# Mutating a nanobody against HisH

A tryptophan, with its broad, flat ring, sat on a strand at the chosen site of HisH, an imidazole glycerol phosphate synthase subunit from Candidatus Beckwithbacteria. Every structure and binding effect described here was computed, not measured.

Target sequence: MKIAVIDYGAGNLFSVRRALEAVGAKFEITESAAKLTQAEKLILPGVGAFADGMRGLKKRRLVKPIRNEVKKGKPILGICLGLQLLMEEGFEFGKHEGLGLIEGKTDKIITSEKLPQIGWNQIKKQHDSLLLKGVADKEFFYFVHSFVIRPKKKPVVAATTNYGGDEFCSVVNFKNIYGTQFHPEKSGTEGLKIYQNFKNIKL

Starting nanobody: QVQLQESGGGLVQPGGSLRLSCAASGDTSGISMMGWYRQSPGKQRELVATIDLEIGLEHVYSVKGRFTISRENAKNAWYLQMNSLKPEDTGVYYCHALVEYIVDSWGQGTQVTVSS

Backbone model:
Amino acid sequence: MKIAVIDYGAGNLFSVRRALEAVGAKFEITESAAKLTQAEKLILPGVGAFADGMRGLKKRRLVKPIRNEVKKGKPILGICLGLQLLMEEGFEFGKHEGLGLIEGKTDKIITSEKLPQIGWNQIKKQHDSLLLKGVADKEFFYFVHSFVIRPKKKPVVAATTNYGGDEFCSVVNFKNIYGTQFHPEKSGTEGLKIYQNFKNIKL
Amino acid sequence: QVQLQESGGGLVQPGGSLRLSCAASGDTSGISMMGWYRQSPGKQRELVATIDLEIGLEHVYSVKGRFTISRENAKNAWYLQMNSLKPEDTGVYYCHALVEYIVDSWGQGTQVTVSS
Repeated sequence: MKIAVIDYGAGNLFSVRRALEAVGAKFEITESAAKLTQAEKLILPGVGAFADGMRGLKKRRLVKPIRNEVKKGKPILGICLGLQLLMEEGFEFGKHEGLGLIEGKTDKIITSEKLPQIGWNQIKKQHDSLLLKGVADKEFFYFVHSFVIRPKKKPVVAATTNYGGDEFCSVVNFKNIYGTQFHPEKSGTEGLKIYQNFKNIKL
Repeated sequence: QVQLQESGGGLVQPGGSLRLSCAASGDTSGISMMGWYRQSPGKQRELVATIDLEIGLEHVYSVKGRFTISRENAKNAWYLQMNSLKPEDTGVYYCHALVEYIVDSWGQGTQVTVSS
């Protein structure tokens, strides 16, 4: 089973590579649409601004291939920026069209606390998810972000996190679409469970 | 492989101070994050403080203003300075490290008891 890790110029692939190696996953880091079609599962990682992420995908002609493969049922895991790009639109440095795989938007955390959120915070499970198998409720994960997703439909939300009074979606699972706002590749053994669970999803 | 050992715990009166030390041995070069957790009887282990070595960030989560985390430059020791101790600070304190952000290492724990 081979996972394509989508390289669209959003950096920080080193930790994702190490996490996938640690769970014994077969994977390839690629900018190629053909490789996404050949792969059995997709990971959309990344850090940085929504607009820059979409620009990176457009420059590499990856928007349509990602949409097509996911609509065919190919599992995708979006991580941090990668989760945010799955939305219909984002509002970092203006309004920008996203991948449109999840109804809703990416917008700023609503809080008087310092942004970005940097550090460990807990998740509160909302419903069962294959991605969260073996992960305890209220478990800590590593967050670094100023923006969050706002899904329109509640069944999309597998877990939430509270920061400064804003209870936002931190884990997505709806059909074949998975995602985390936190960085499981920087969250120790509990973070590796996220990658292990994604690896083990049956096609 | 990183091995961690805590020291400095003990019995202290309310308002007192303690300094916990964590000694790291083995291959410490890959340590990316250092920290302290604590566990009170019947409760989940909770995060107290961390140092993220990539960005140089110290963060105190649950006892802000009374505790301080610090470290040696050589990644072989870090400390939790605990001031103005209260009975609710009683628990087992564990030092913790992440190696390359993905491998947890834990100490055995040291007991802190704040009681008259």

Residues are numbered sequentially along each chain, not by an antibody scheme. Each trial mutated the best nanobody so far, called the reference, beginning with the starting design.

## Trial 1

Changing methionine 33 to phenylalanine and aspartate 104 to glutamine was expected to leave the nanobody far less able to bind. Met33, in CDR1, had rested against the target's Trp120 and Tyr142, while Asp104, in CDR3, had hydrogen-bonded to the target's Thr189, including its backbone. The variant had no reliable pose. A rigid ring may have fitted poorly, or the neutral amide may have been a weaker hydrogen-bond acceptor.

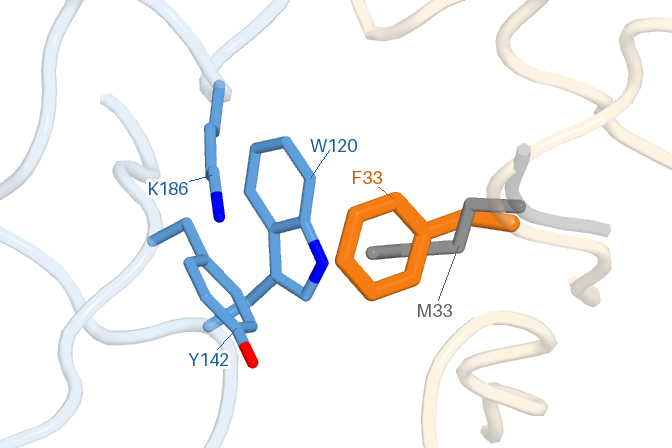
Met33 to phenylalanine near the target's Trp120 and Tyr142, with the old side chain gray, the new one orange and target residues blue. The close-ups each come from a single predicted structure, whose polar contacts are dashed; the text counts only contacts that most of the models share.

## Trial 2

With tyrosine 101 changed to arginine and valine 103 to threonine, both in CDR3, the nanobody was predicted to bind more avidly than the reference. Arg101 kept the tyrosine's packing on the target's Lys186 and its backbone bond to Gly188, and also reached the target's Tyr142. Position 103 had no lasting contact either way, and framework Tyr61 lost its packing on the target's Gly119. Arginine's reach may have helped, though it was not tested alone. Both mutations were kept.

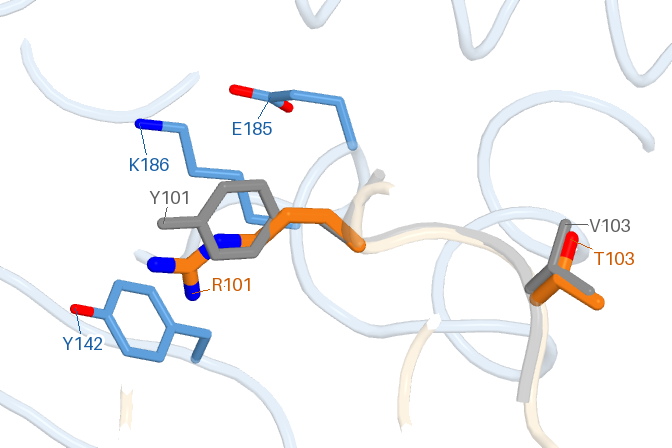
Tyr101 to arginine and Val103 to threonine, with the target's Tyr142, Glu185 and Lys186.

## Trial 3

The histidine 59 to tyrosine form performed far worse than the reference in the predictions. His59, in CDR2, had hydrogen-bonded to the backbone of the target's Ile118. With tyrosine, no dependable complex emerged, perhaps because the larger ring lacked room beside that strand.

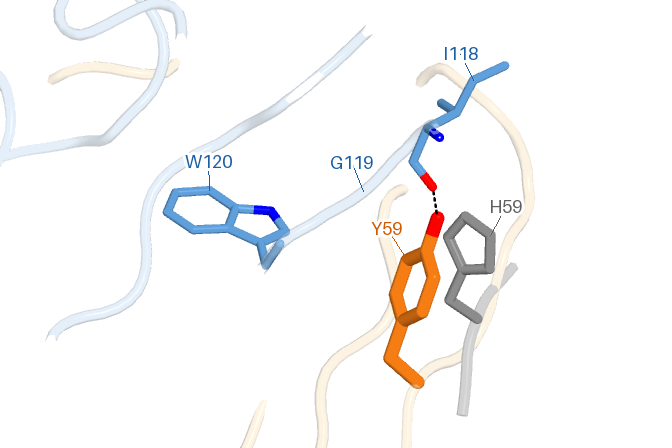
His59 to tyrosine beside the target's Ile118, Gly119 and Trp120.

## Trial 4

Mutating arginine 101 to lysine was predicted to weaken binding. Lysine preserved the contacts with the target's Lys186 and Gly188, but lost Tyr142 and brought its positive charge close to that of Lys186. Arginine is positive too, but its flat group spreads the charge and may have packed better. Arg101 stayed.

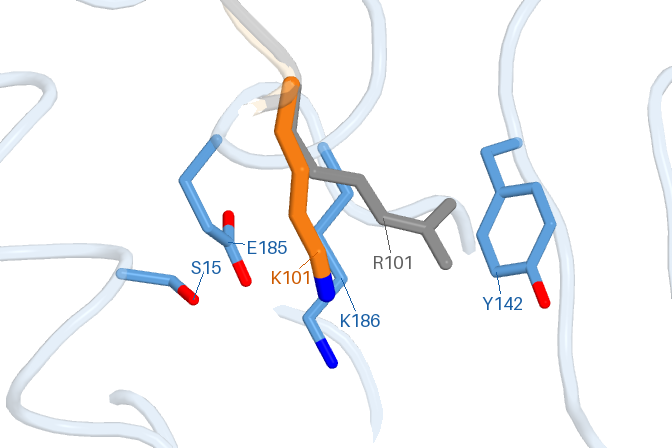
Arg101 to lysine near the target's Tyr142, Glu185 and Lys186.

## Trial 5

A variant combining methionine 33 to phenylalanine, arginine 101 to tryptophan, isoleucine 102 to tryptophan and aspartate 104 to tyrosine was expected to bind far less avidly. Ile102, in CDR3, had nestled against the target's helical residues Arg18 and Leu192. Four new aromatic side chains may have crowded the interface, but no trustworthy pose showed where.

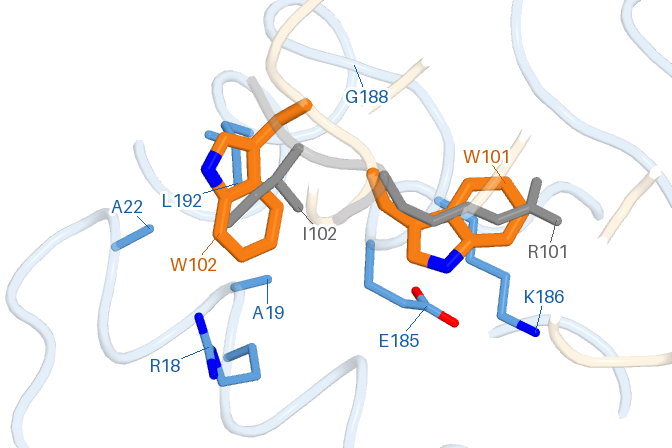
Ile102 and Arg101 to tryptophan near the target's Arg18, Lys186 and Leu192.

## Trial 6

Changing methionine 33 to proline, aspartate 52 to tyrosine, leucine 57 to methionine and isoleucine 102 to alanine gave far worse predicted performance. In CDR2, Asp52 had hydrogen-bonded to the target's Tyr142, and Leu57 had leaned on the target's Ile118. The variant's placement was uncertain. Losing the carboxylate, constraining CDR1 with proline or shortening residue 102 could each have contributed.

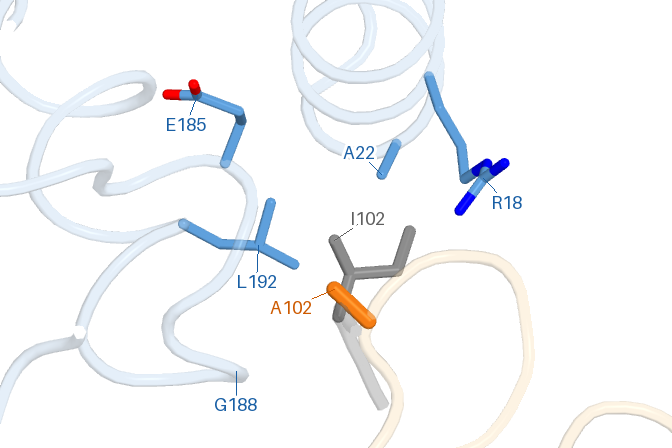
Ile102 to alanine near the target's Arg18 and Leu192, with the variant laid onto the reference's pose.

## Trial 7

Histidine 59 to methionine with aspartate 104 to glycine was predicted to leave the nanobody much less able to bind. The original residues had hydrogen-bonded to the target's Ile118 and Thr189, respectively, and no convincing pose remained. Glycine has no side chain to offer Thr189 and may also have loosened CDR3, although methionine's share was unknown.

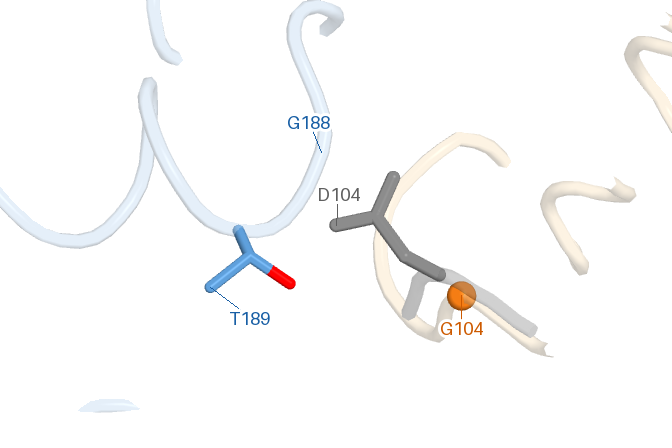
Asp104 to glycine beside the target's Gly188 and Thr189.

## Trial 8

The variant with threonine 50 to alanine, histidine 59 to phenylalanine, arginine 101 to isoleucine and isoleucine 102 to leucine was expected to bind far less avidly. Thr50, in CDR2, had only grazed the target's Trp120, while the other three had made firmer contacts. The complex could not be modelled reliably. Phe59 resembled the tyrosine of trial 3, making it a plausible but unproven cause.

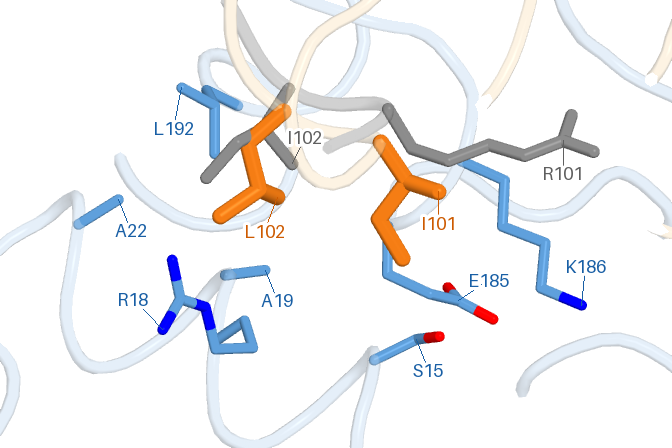
Ile102 to leucine and Arg101 to isoleucine near the target's Arg18, Lys186 and Leu192.

## Trial 9

Together, isoleucine 55 to leucine, leucine 57 to serine, glutamate 100 to asparagine and arginine 101 to tyrosine were predicted to outperform the reference. In CDR2, Ile55 had merely brushed the target's Ile118 and Tyr142, whereas Leu55 packed on its Val144. Ser57 gave up leucine's packing on Ile118, retaining only light contact.

In CDR3, Asn100 still lay against the target's Arg18, without glutamate's salt bridge. Tyr101 kept the target's Lys186 and Gly188 but let go of Tyr142. The nanobody's Gln44 also lost a hydrogen bond to the backbone of the target's Asp137. New hydrophobic packing, or removing a positive charge beside Lys186, may have outweighed these losses. All four mutations were carried forward.

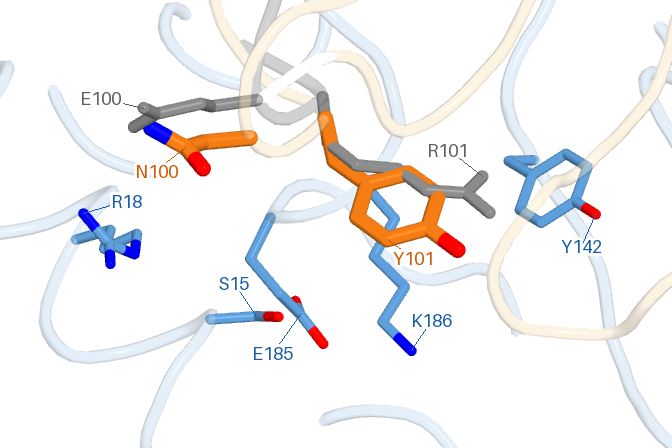
Arg101 to tyrosine and Glu100 to asparagine near the target's Arg18, Tyr142 and Lys186.

## Trial 10

Methionine 33 to arginine, asparagine 100 to glutamine, tyrosine 101 to aspartate and isoleucine 102 to tyrosine were together expected to impair binding severely. All four original residues had packed against the target, and the variant found no credible pose. Aspartate might seem a natural partner for the target's Lys186, but it sacrificed a ring, while Arg33 introduced charge where methionine had met aromatic residues.

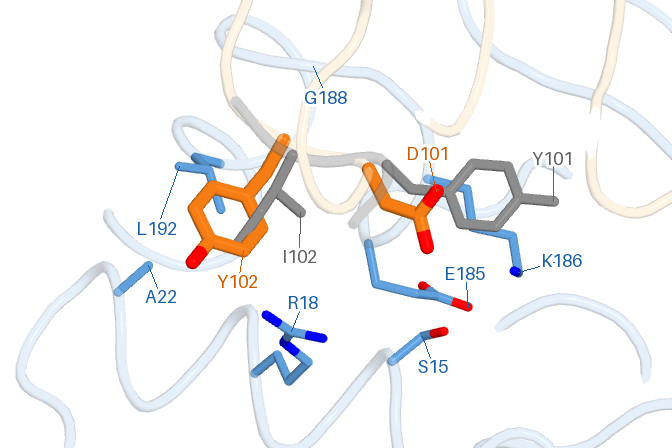
Ile102 to tyrosine and Tyr101 to aspartate near the target's Arg18, Lys186 and Leu192.

## Trial 11

With methionine 33 to leucine and tyrosine 101 to asparagine, the computed binding was far less avid. No pose was dependable. Branched leucine may not have matched methionine's flexible fit against the target's Trp120 and Tyr142, and asparagine offered less surface to the target's Lys186.

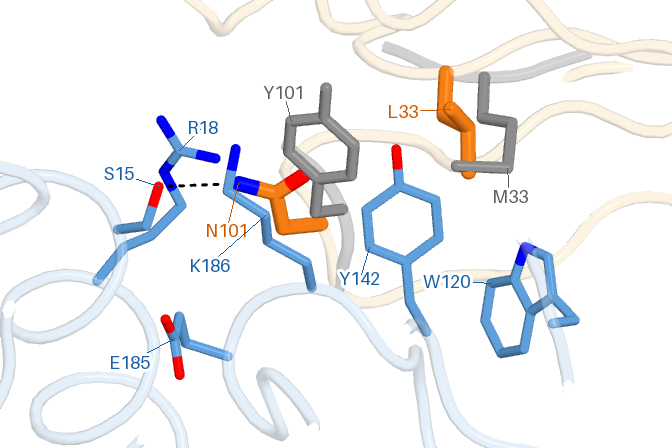
Tyr101 to asparagine and Met33 to leucine near the target's Trp120, Tyr142 and Lys186.

## Trial 12

The form carrying leucine 98 to isoleucine and tyrosine 101 to serine performed much worse in the predictions. Leu98, in CDR3, had pressed against the target's Trp120. Moving its branch point could have spoiled that fit, or serine could have been too small to cover the target's Lys186. The unresolved pose favored neither explanation.

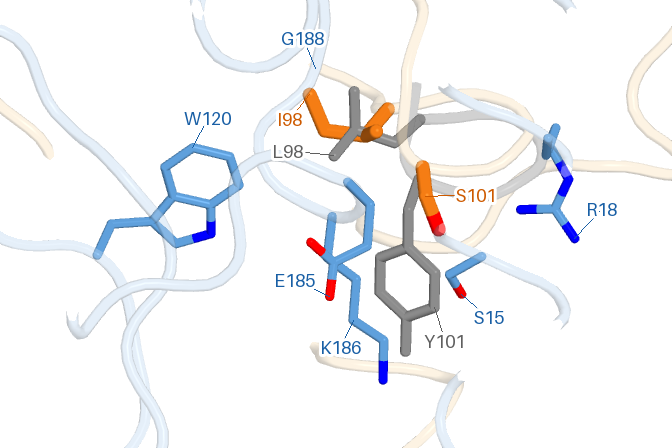
Tyr101 to serine and Leu98 to isoleucine near the target's Trp120 and Lys186.

## Trial 13

Histidine 59 to valine was predicted to leave the nanobody better able to bind. Histidine had both packed on the target's Ile118 and hydrogen-bonded to its backbone, whereas valine scarcely reached it. These contacts did not explain the gain. Given the poor predictions with tyrosine, methionine and phenylalanine, a compact side chain may simply have fitted more easily. This variant became the reference.

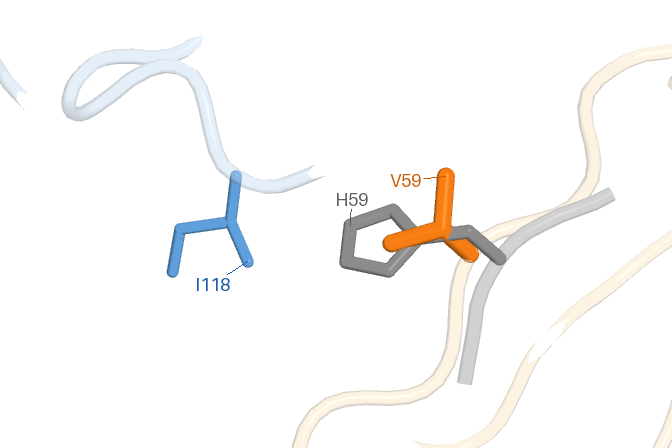
His59 to valine beside the target's Ile118.

## Trial 14

The variant with glutamate 54 to aspartate and leucine 55 to isoleucine was expected to bind about as well as the reference. Shortening this CDR2 acid removed its salt bridge with the target's Lys186, while residue 55 shifted from the target's Val144 to Ile118. Either the old contacts mattered little or the new packing compensated. The reference was retained.

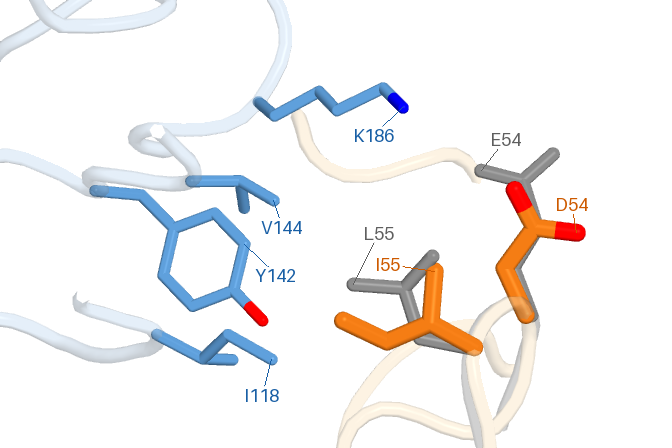
Leu55 to isoleucine and Glu54 to aspartate near the target's Ile118, Val144 and Lys186.

## Trial 15

Methionine 33 to asparagine with serine 57 to lysine was predicted to perform far worse. Asn33 lost the target's Tyr142 and only skimmed Trp120, while Lys57 approached the target's like-charged Lys114. The nanobody's Leu47 and Thr50 gained packing on the target's Phe140 and Trp120, respectively, but its Leu55 lost Val144 and its Tyr61 lost Gly119. Poorer aromatic packing and repulsion may both have contributed.

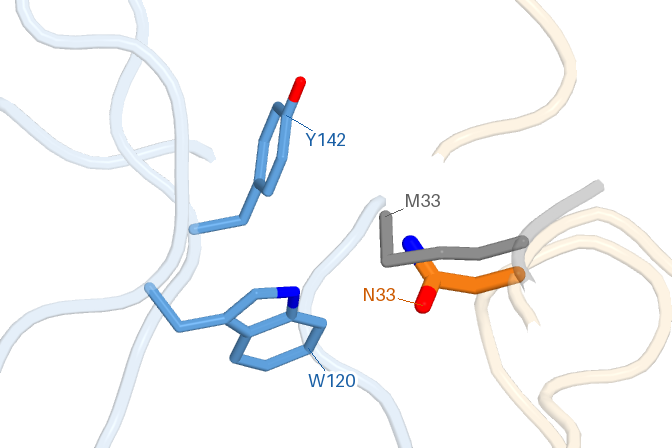
Met33 to asparagine near the target's Trp120 and Tyr142.

## The final design

The best design came from trial 13, with a confidently modelled interface and far better predicted binding than the start. It carried Leu55, Ser57, Val59, Asn100 and Thr103, with position 101 back at tyrosine.

Final nanobody: QVQLQESGGGLVQPGGSLRLSCAASGDTSGISMMGWYRQSPGKQRELVATIDLELGSEVVYSVKGRFTISRENAKNAWYLQMNSLKPEDTGVYYCHALVNYITDSWGQGTQVTVSS

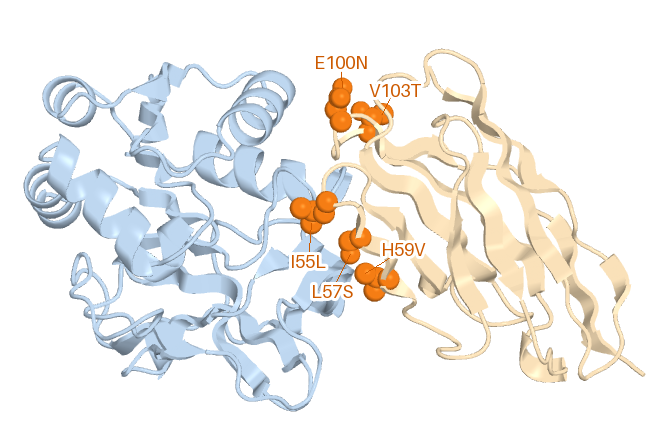
The final complex, with the target pale blue, the nanobody pale orange and side chains that differ from the start as orange spheres.

## What the target wanted

The predictions favored a hydrophobic cradle for the target's Trp120, formed by the nanobody's Met33, Leu47, Tyr61 and Leu98, with Tyr61 also bonding to its backbone. The nanobody's Met33 and Asp52 engaged the target's Tyr142. In CDR3, the favored arrangement had a long, flat-ended tyrosine or arginine at 101 against the target's Lys186, a backbone bond from there to Gly188, isoleucine at 102 against Arg18 and Leu192, and aspartate at 104 bonding to Thr189.

Compact valine suited the nanobody's position 59 and a branched hydrophobic residue suited 55, while the salt bridges from 54 and 100 appeared dispensable. The predictions disfavored tyrosine at 59, lysine at 101 and, less certainly, small residues at 101 or lysine at 57. Every variant replacing Met33, Ile102 or Asp104 was predicted to bind far worse, although none of these changes was tested alone.